Target, a ThiS family protein from Bacillota: MAKVTVKLFGVMRLDSKISGAQIEIERISDIFNVLNENIKSEAPQEKLLSFNDAVVFVNGERCKKKSFKPSNGDEIWLMSPSSGG

Starting minibinder, 92 residues: DDYEKEYERYKKRLVKTYSKVMNKAYDALKNDKSLSKSDKEQIKRYVENAKDKKEFLFDNHKKLSLKSLKILFKIVNKALKELKELVKKLQQ

Computed backbone of the complex, before any changes:
């Protein structure tokens, strides 16, 4: 498990109503489970987040593996490559 | 060096595109009577998306690898293209 900072940008931030969170995860895919539980609770009308629809950066490097295991203190950036969501 | 040269080359082009697209979008929001409230809200959403992504890129470019920098420039340029196309579509 690693304590990471996650930040969302663009329409992903706007639609999810999440700009950032500090969470404990084992792998990158866990981020979407954690954030999606928040979306279900806080913005149930909004589309859930998917790794396949996201561009993910870990400490400024593009991450293409949802199984990647981050380290404590890693900063993870999420955004959609499109404006439509 | 190569990183700084590539950043400045991409930035120069992006700034020109950003200014043109944003000026047209803001002009539409301010002056175009044909746009409904819903149309204006959609334009505002696309404006905020492009602005947020561009500000993130400019604030954090030194933290990006060159490869990731190019990816982020592509994402911002695509957001600007989508905004441009949205405004054009809604003003028809």
């Amino acid at each position: 498990m690693a304590k990471v900072t996650v930040k969302l940008f663009g329409v992903m931030r706007l639609d999810s109503k999440i700009s950032g969170a500090q969470i404990e995860i084992e792998r990158i895919s866990d981020i979407f489970n954690v954030l999606n539980e928040n979306i279900k609770s806080e913005a149930p009308q909004e589309k859930l987040l998917s790794f396949n629809d996201a561009v993910v950066f870990v400490n400024g490097e593009r991450c293409k593996k949802k199984s990647f295991k981050p380290s404590n203190g890693d900063e993870i950036w999420l955004m959609s490559p499109s404006s439509g969501g | 060096d190569d990183y700084e040269k590539e950043y400045e080359r991409y930035k120069k082009r992006l700034v020109k595109t950003y200014s043109k697209v944003m000026n047209k979008a803001y002009d539409a929001l301010k002056n175009d009577k044909s746009l409904s409230k819903s149309d204006k809200e959609q334009i505002k959403r696309y404006v905020e998306n492009a602005k947020d992504k561009k500000e993130f890129l400019f604030d954090n470019h030194k933290k990006l690898s060159l490869k990731s920098l190019k990816i982020l420039f592509k994402i911002v340029n695509k957001a600007l293209k989508e905004l441009k196309e949205l405004v054009k579509k809604l003003q028809q």

The site on the target centres on strand residues Phe9, Val55, Phe57, Trp77 and Met79. Around them lie Gly10, a helical stretch from Val11 to Asp15, a loop from Asn59 to Arg62, and the tail from Ser80 to Gly85. The binder meets this surface with its second and third helices and the loop between them.

All structures and changes in binding here come from computation, not experiment. Each candidate carries one substitution in the template, the best design up to that point, and is compared with it.

## Candidate 1: Asn49Asp

Carrying Asn49Asp, the binder is predicted to bind more strongly than the starting template. Both side chains, on helix 2, lie against the target's Gly10, Val11 and Ser83 and hydrogen-bond to Ser83 and the Val11 backbone. The binder's Tyr46 now reaches Gly84, and its Glu82 trades packing against Ser83 for a hydrogen bond to Ser82. A carboxylate may accept hydrogen bonds better here than an amide of the same size. Asp49 enters the template.

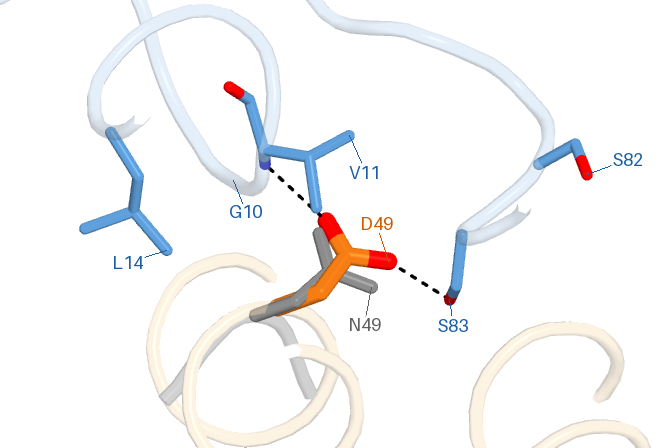
Asn49Asp near Gly10, Val11 and Ser83, with the old side chain gray, the new one orange and target residues blue. Each close-up shows one of several predicted models, with close polar atoms joined by dashes; the description keeps to bonds found in a majority of the models.

## Candidate 2: Ser65Thr

The Ser65Thr variant shows essentially unchanged predicted binding. This binder loop residue keeps its backbone hydrogen bond with the target's Gly60, but now rests against Glu61 instead of hydrogen-bonding to it. The exchange appears even, and Ser65 stays.

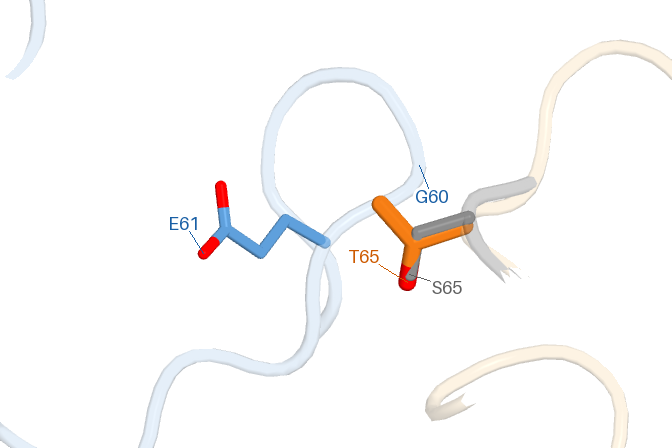
Ser65Thr beside the target's Gly60 and Glu61.

## Candidate 3: Arg9Lys

In the Arg9Lys variant, the binder's modelled hold on the target is about the same. Neither side chain, on helix 1, makes a lasting contact with the target, and the positive charge is conserved. The template keeps Arg9.

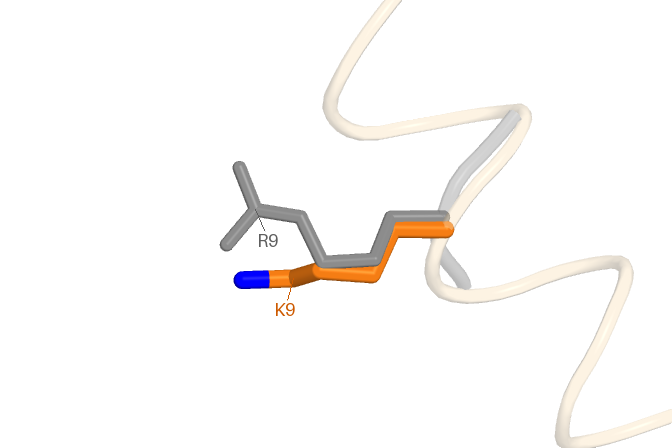
Arg9Lys, with no target residue close enough to draw.

## Candidate 4: Arg45Tyr

With Arg45Tyr, the binder is expected to be no different in strength from the template. Arg45, on helix 2, touches the target's Val11, forms a salt bridge with Asp15 and hydrogen-bonds to the Ser83 backbone. Tyrosine gives up the last two interactions, but covers Val11, Leu14 and Asp15 and hydrogen-bonds to Asp15, which plausibly compensates. Arg45 remains.

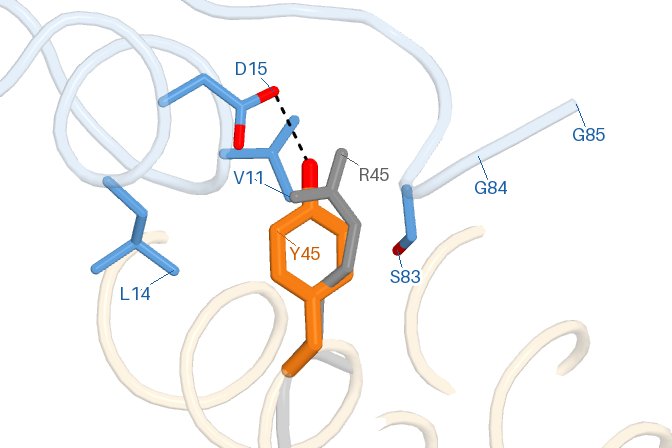
Arg45Tyr among the target's Val11, Leu14, Asp15 and Ser83.

## Candidate 5: Arg45Gln

The Arg45Gln variant shows much poorer predicted binding and is dropped. Glutamine only grazes the target's Val11, Leu14, Asp15 and Gly84, replacing none of arginine's bonds. Since neutral tyrosine is tolerated, the position seems to need reach and a bond to Asp15 more than charge itself.

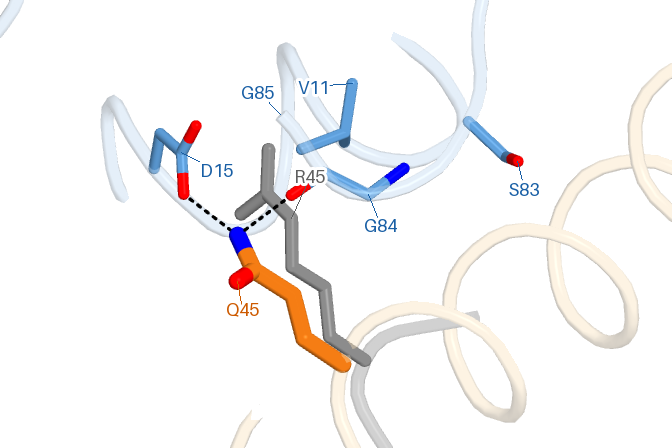
Arg45Gln near the target's Val11, Asp15 and Gly84.

## Candidate 6: Asp52Asn

In the Asp52Asn variant, the computed hold is unchanged. On helix 2, asparagine still sits against the target's Gly10 and hydrogen-bonds to its backbone, but loses the salt bridge with Arg13. That ion pair apparently contributes little. The template retains Asp52.

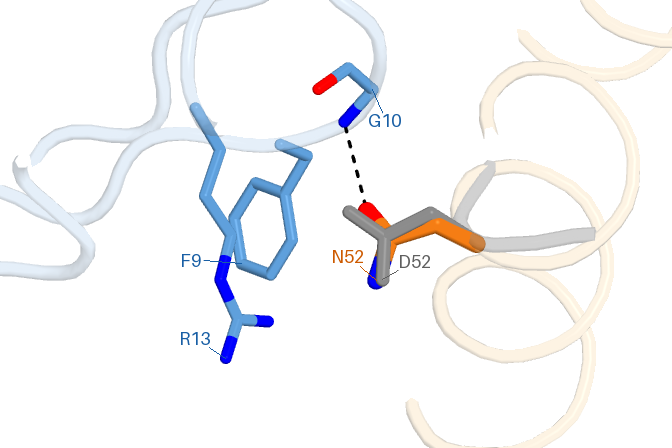
Asp52Asn beside the target's Gly10 and Arg13.

## Candidate 7: Phe56Ile

Carrying Phe56Ile, the binder is predicted to bind about as well as the template. Like phenylalanine, isoleucine on helix 2 meets the target's hydrophobic Phe9, Trp77 and Met79, although the binder's Lys63 loses touch with Trp77. An aromatic ring seems unnecessary here. The substitution is not adopted.

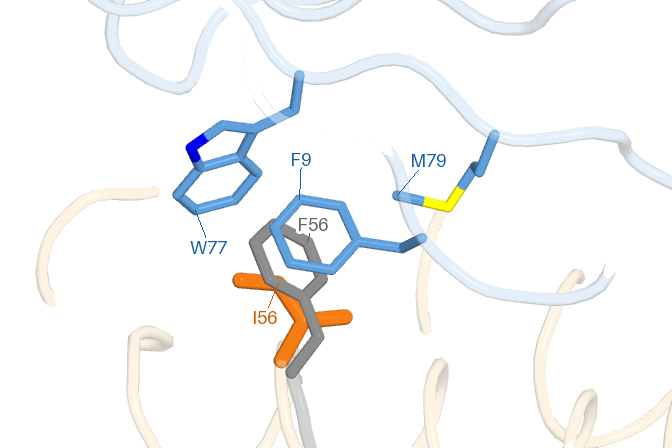
Phe56Ile against the target's Phe9, Trp77 and Met79.

## Candidate 8: Asp49Glu

The Asp49Glu variant shows far weaker modelled binding. Glutamate keeps the hydrogen bond to the target's Val11 backbone but loses the one to Ser83, and the binder's Arg45 comes away from Val11 and the Ser83 backbone. With charge unchanged, the extra methylene is the likely problem. Asp49 stays.

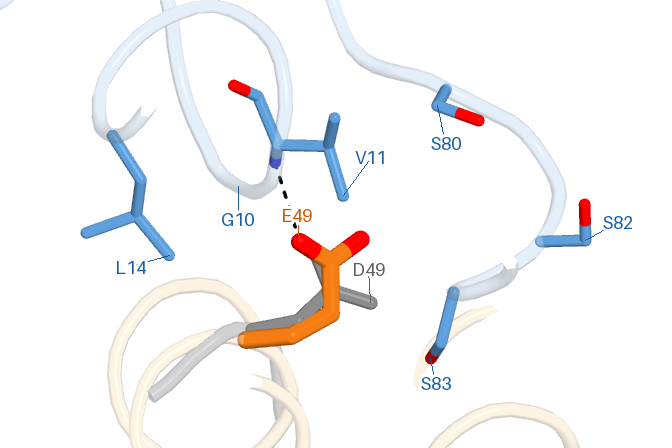
Asp49Glu amid the target's Gly10, Val11 and Ser83.

## Candidate 9: Asp52Ser

In the Asp52Ser variant, the predicted hold is weaker. Serine preserves the hydrogen bond to the target's Gly10 backbone but loses both the Arg13 salt bridge and the packing against Gly10. Asparagine loses only the salt bridge and is tolerated, so the missing packing probably matters. Asp52 is kept.

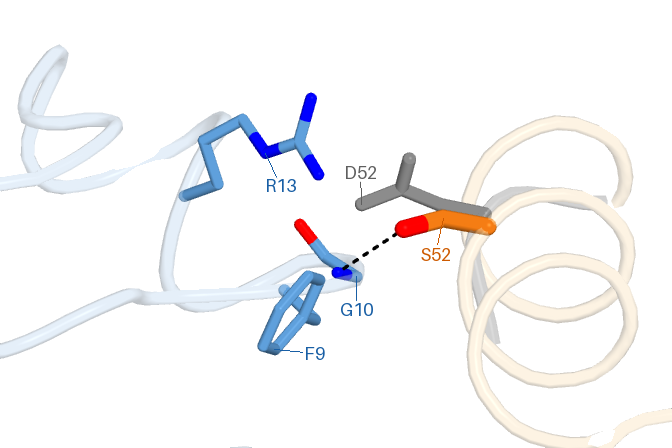
Asp52Ser near the target's Gly10 and Arg13.

## Candidate 10: Leu72Arg

With Leu72Arg, the binder is expected to be far weaker than the template. Leu72, on helix 3, rests against the target's Met79. The arginine variant cannot be placed reliably on the target, so its contacts are unknown, but burying a charge on this nonpolar surface is likely to be costly. Leu72 remains.

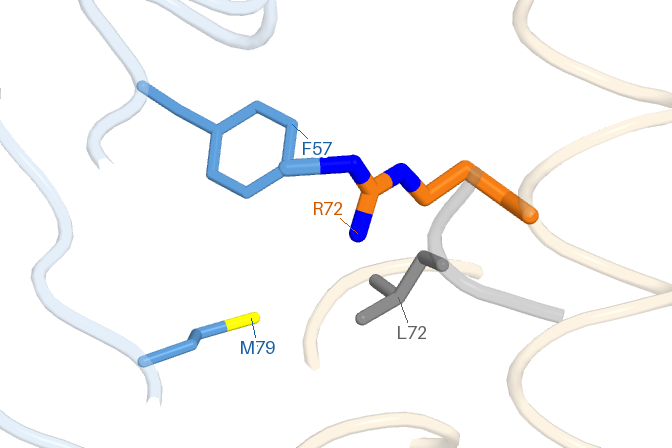
Leu72Arg with the target's Phe57 and Met79.

## Candidate 11: Phe56Tyr

The Phe56Tyr variant shows much poorer computed binding and is set aside. Tyrosine keeps the target's Phe9 and Trp77, leaves Met79, touches Lys7 and hydrogen-bonds to Glu75. The binder's Glu48 gains a salt bridge with Arg13, but its Arg45, Lys53 and Leu64 lose contacts with Ser83, Gly10 and Trp77, respectively. Accommodating the hydroxyl may shift the whole binder, at a cost the new bonds do not repay.

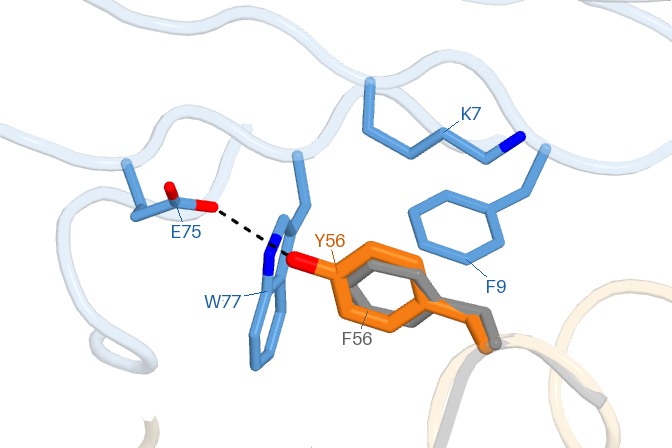
Phe56Tyr near the target's Lys7, Phe9, Glu75 and Trp77, with the old binder laid onto the new pose.

## Candidate 12: Glu48Gln

In the Glu48Gln variant, the expected hold is much the same. Glu48, on helix 2, only brushes the target's Leu14, while glutamine settles against it. Removing the charge and adding this contact seem to achieve little, so the template is unaltered.

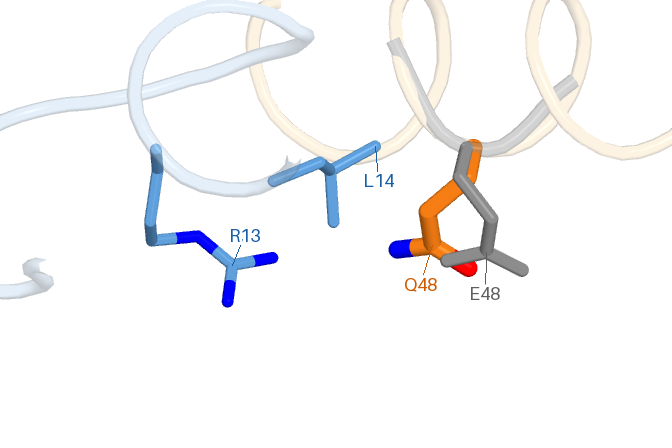
Glu48Gln beside the target's Arg13 and Leu14.

## Candidate 13: Glu48Tyr

Carrying Glu48Tyr, the binder is expected to be stronger than the template. Where glutamate hardly reaches the target, tyrosine lies across Gly10 and Leu14 and hydrogen-bonds to Arg13. The binder's Lys78 also gains a hydrogen bond to the Pro81 backbone. A broad ring with a polar tip plausibly fits this mixed surface better than glutamate or glutamine. Tyr48 joins the template.

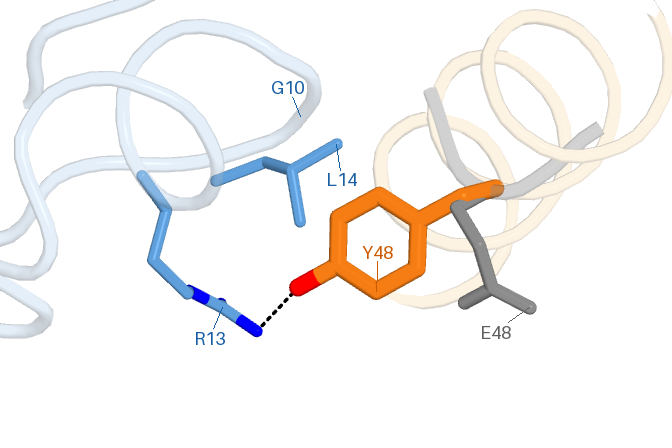
Glu48Tyr with the target's Gly10, Arg13 and Leu14.

## Candidate 14: Lys78Arg

The Lys78Arg variant shows unchanged predicted binding. Arginine, on helix 3, loses lysine's hydrogen bond to the target's Pro81 backbone and makes only glancing contact. That bond is thus unlikely to explain the gain with Tyr48. Lys78 stays.

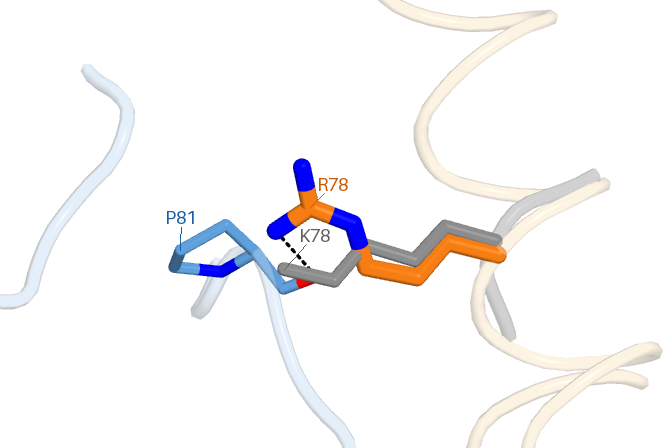
Lys78Arg near the target's Pro81.

## Candidate 15: Asp49Gln

In the Asp49Gln variant, the modelled hold is much weaker. Glutamine still hydrogen-bonds to the target's Ser83 but no longer to the Val11 backbone, and the binder's Arg45, Tyr46 and Lys78 lose contacts with the target's tail. Asparagine and aspartate make both hydrogen bonds, whereas glutamate and glutamine each miss one, suggesting that length is decisive. The template keeps Asp49.

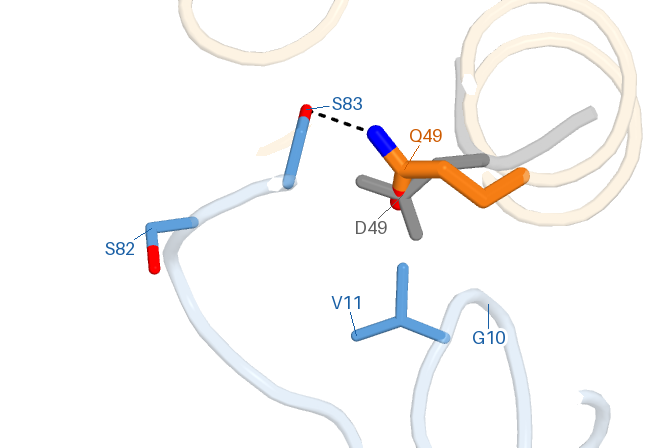
Asp49Gln among the target's Gly10, Val11 and Ser83.

## Candidate 16: Phe56Leu

With Phe56Leu, the binder is predicted to be stronger than the template. Leucine keeps the target's Phe9 and Trp77 but leaves Met79. The binder's Asn60 now meets Trp77 and its Ile75 meets Phe57, while Ser65 loses its backbone bond with Gly60. Leucine may let the helices seat better, though the contacts do not clearly explain why isoleucine, tested on an earlier template, gives no gain. Leu56 is carried forward.

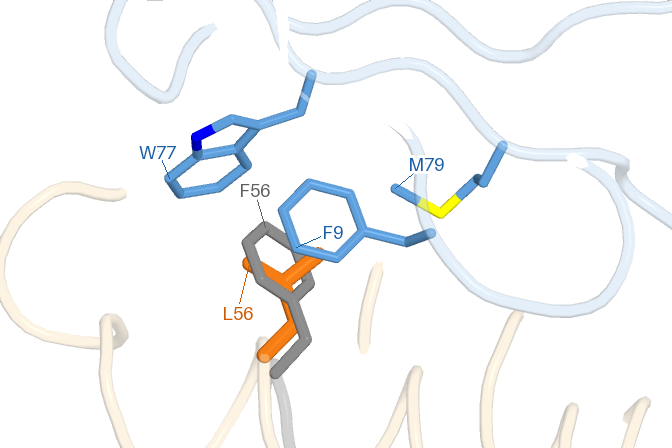
Phe56Leu beside the target's Phe9, Trp77 and Met79.

## The resulting design

The best design combines Glu48Tyr/Asn49Asp/Phe56Leu. It is predicted to bind far better than the starting design, and its interface is modelled with confidence.

Final sequence: DDYEKEYERYKKRLVKTYSKVMNKAYDALKNDKSLSKSDKEQIKRYVYDAKDKKELLFDNHKKLSLKSLKILFKIVNKALKELKELVKKLQQ

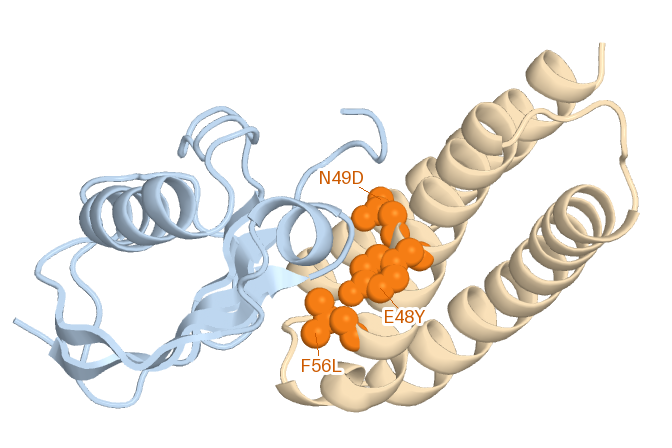
The final complex, with the target pale blue, the binder pale orange and the substituted side chains as orange spheres.

## What the target wants

Around the target's Gly10, Val11 and tail, the predictions favor precisely sized polar groups. Binder position 49 does best with aspartate, which bridges the Val11 backbone and Ser83. Position 52 takes aspartate or asparagine against Gly10. Larger side chains suit the flanks: arginine or tyrosine at 45 to reach Asp15, and tyrosine at 48 to cover Leu14 and bond to Arg13.

On the target's strands, the predictions favor nonpolar side chains: leucine at binder position 56 against Phe9 and Trp77, and Leu72 against Met79. The binder's Leu64 and Ile75 extend this patch, though neither is varied here. Conservative changes at binder positions 9, 65 and 78 make little computed difference.

The substitutions to avoid, by these predictions, are the longer glutamate or glutamine at 49, glutamine at 45, the small serine at 52, tyrosine at 56 and arginine at 72.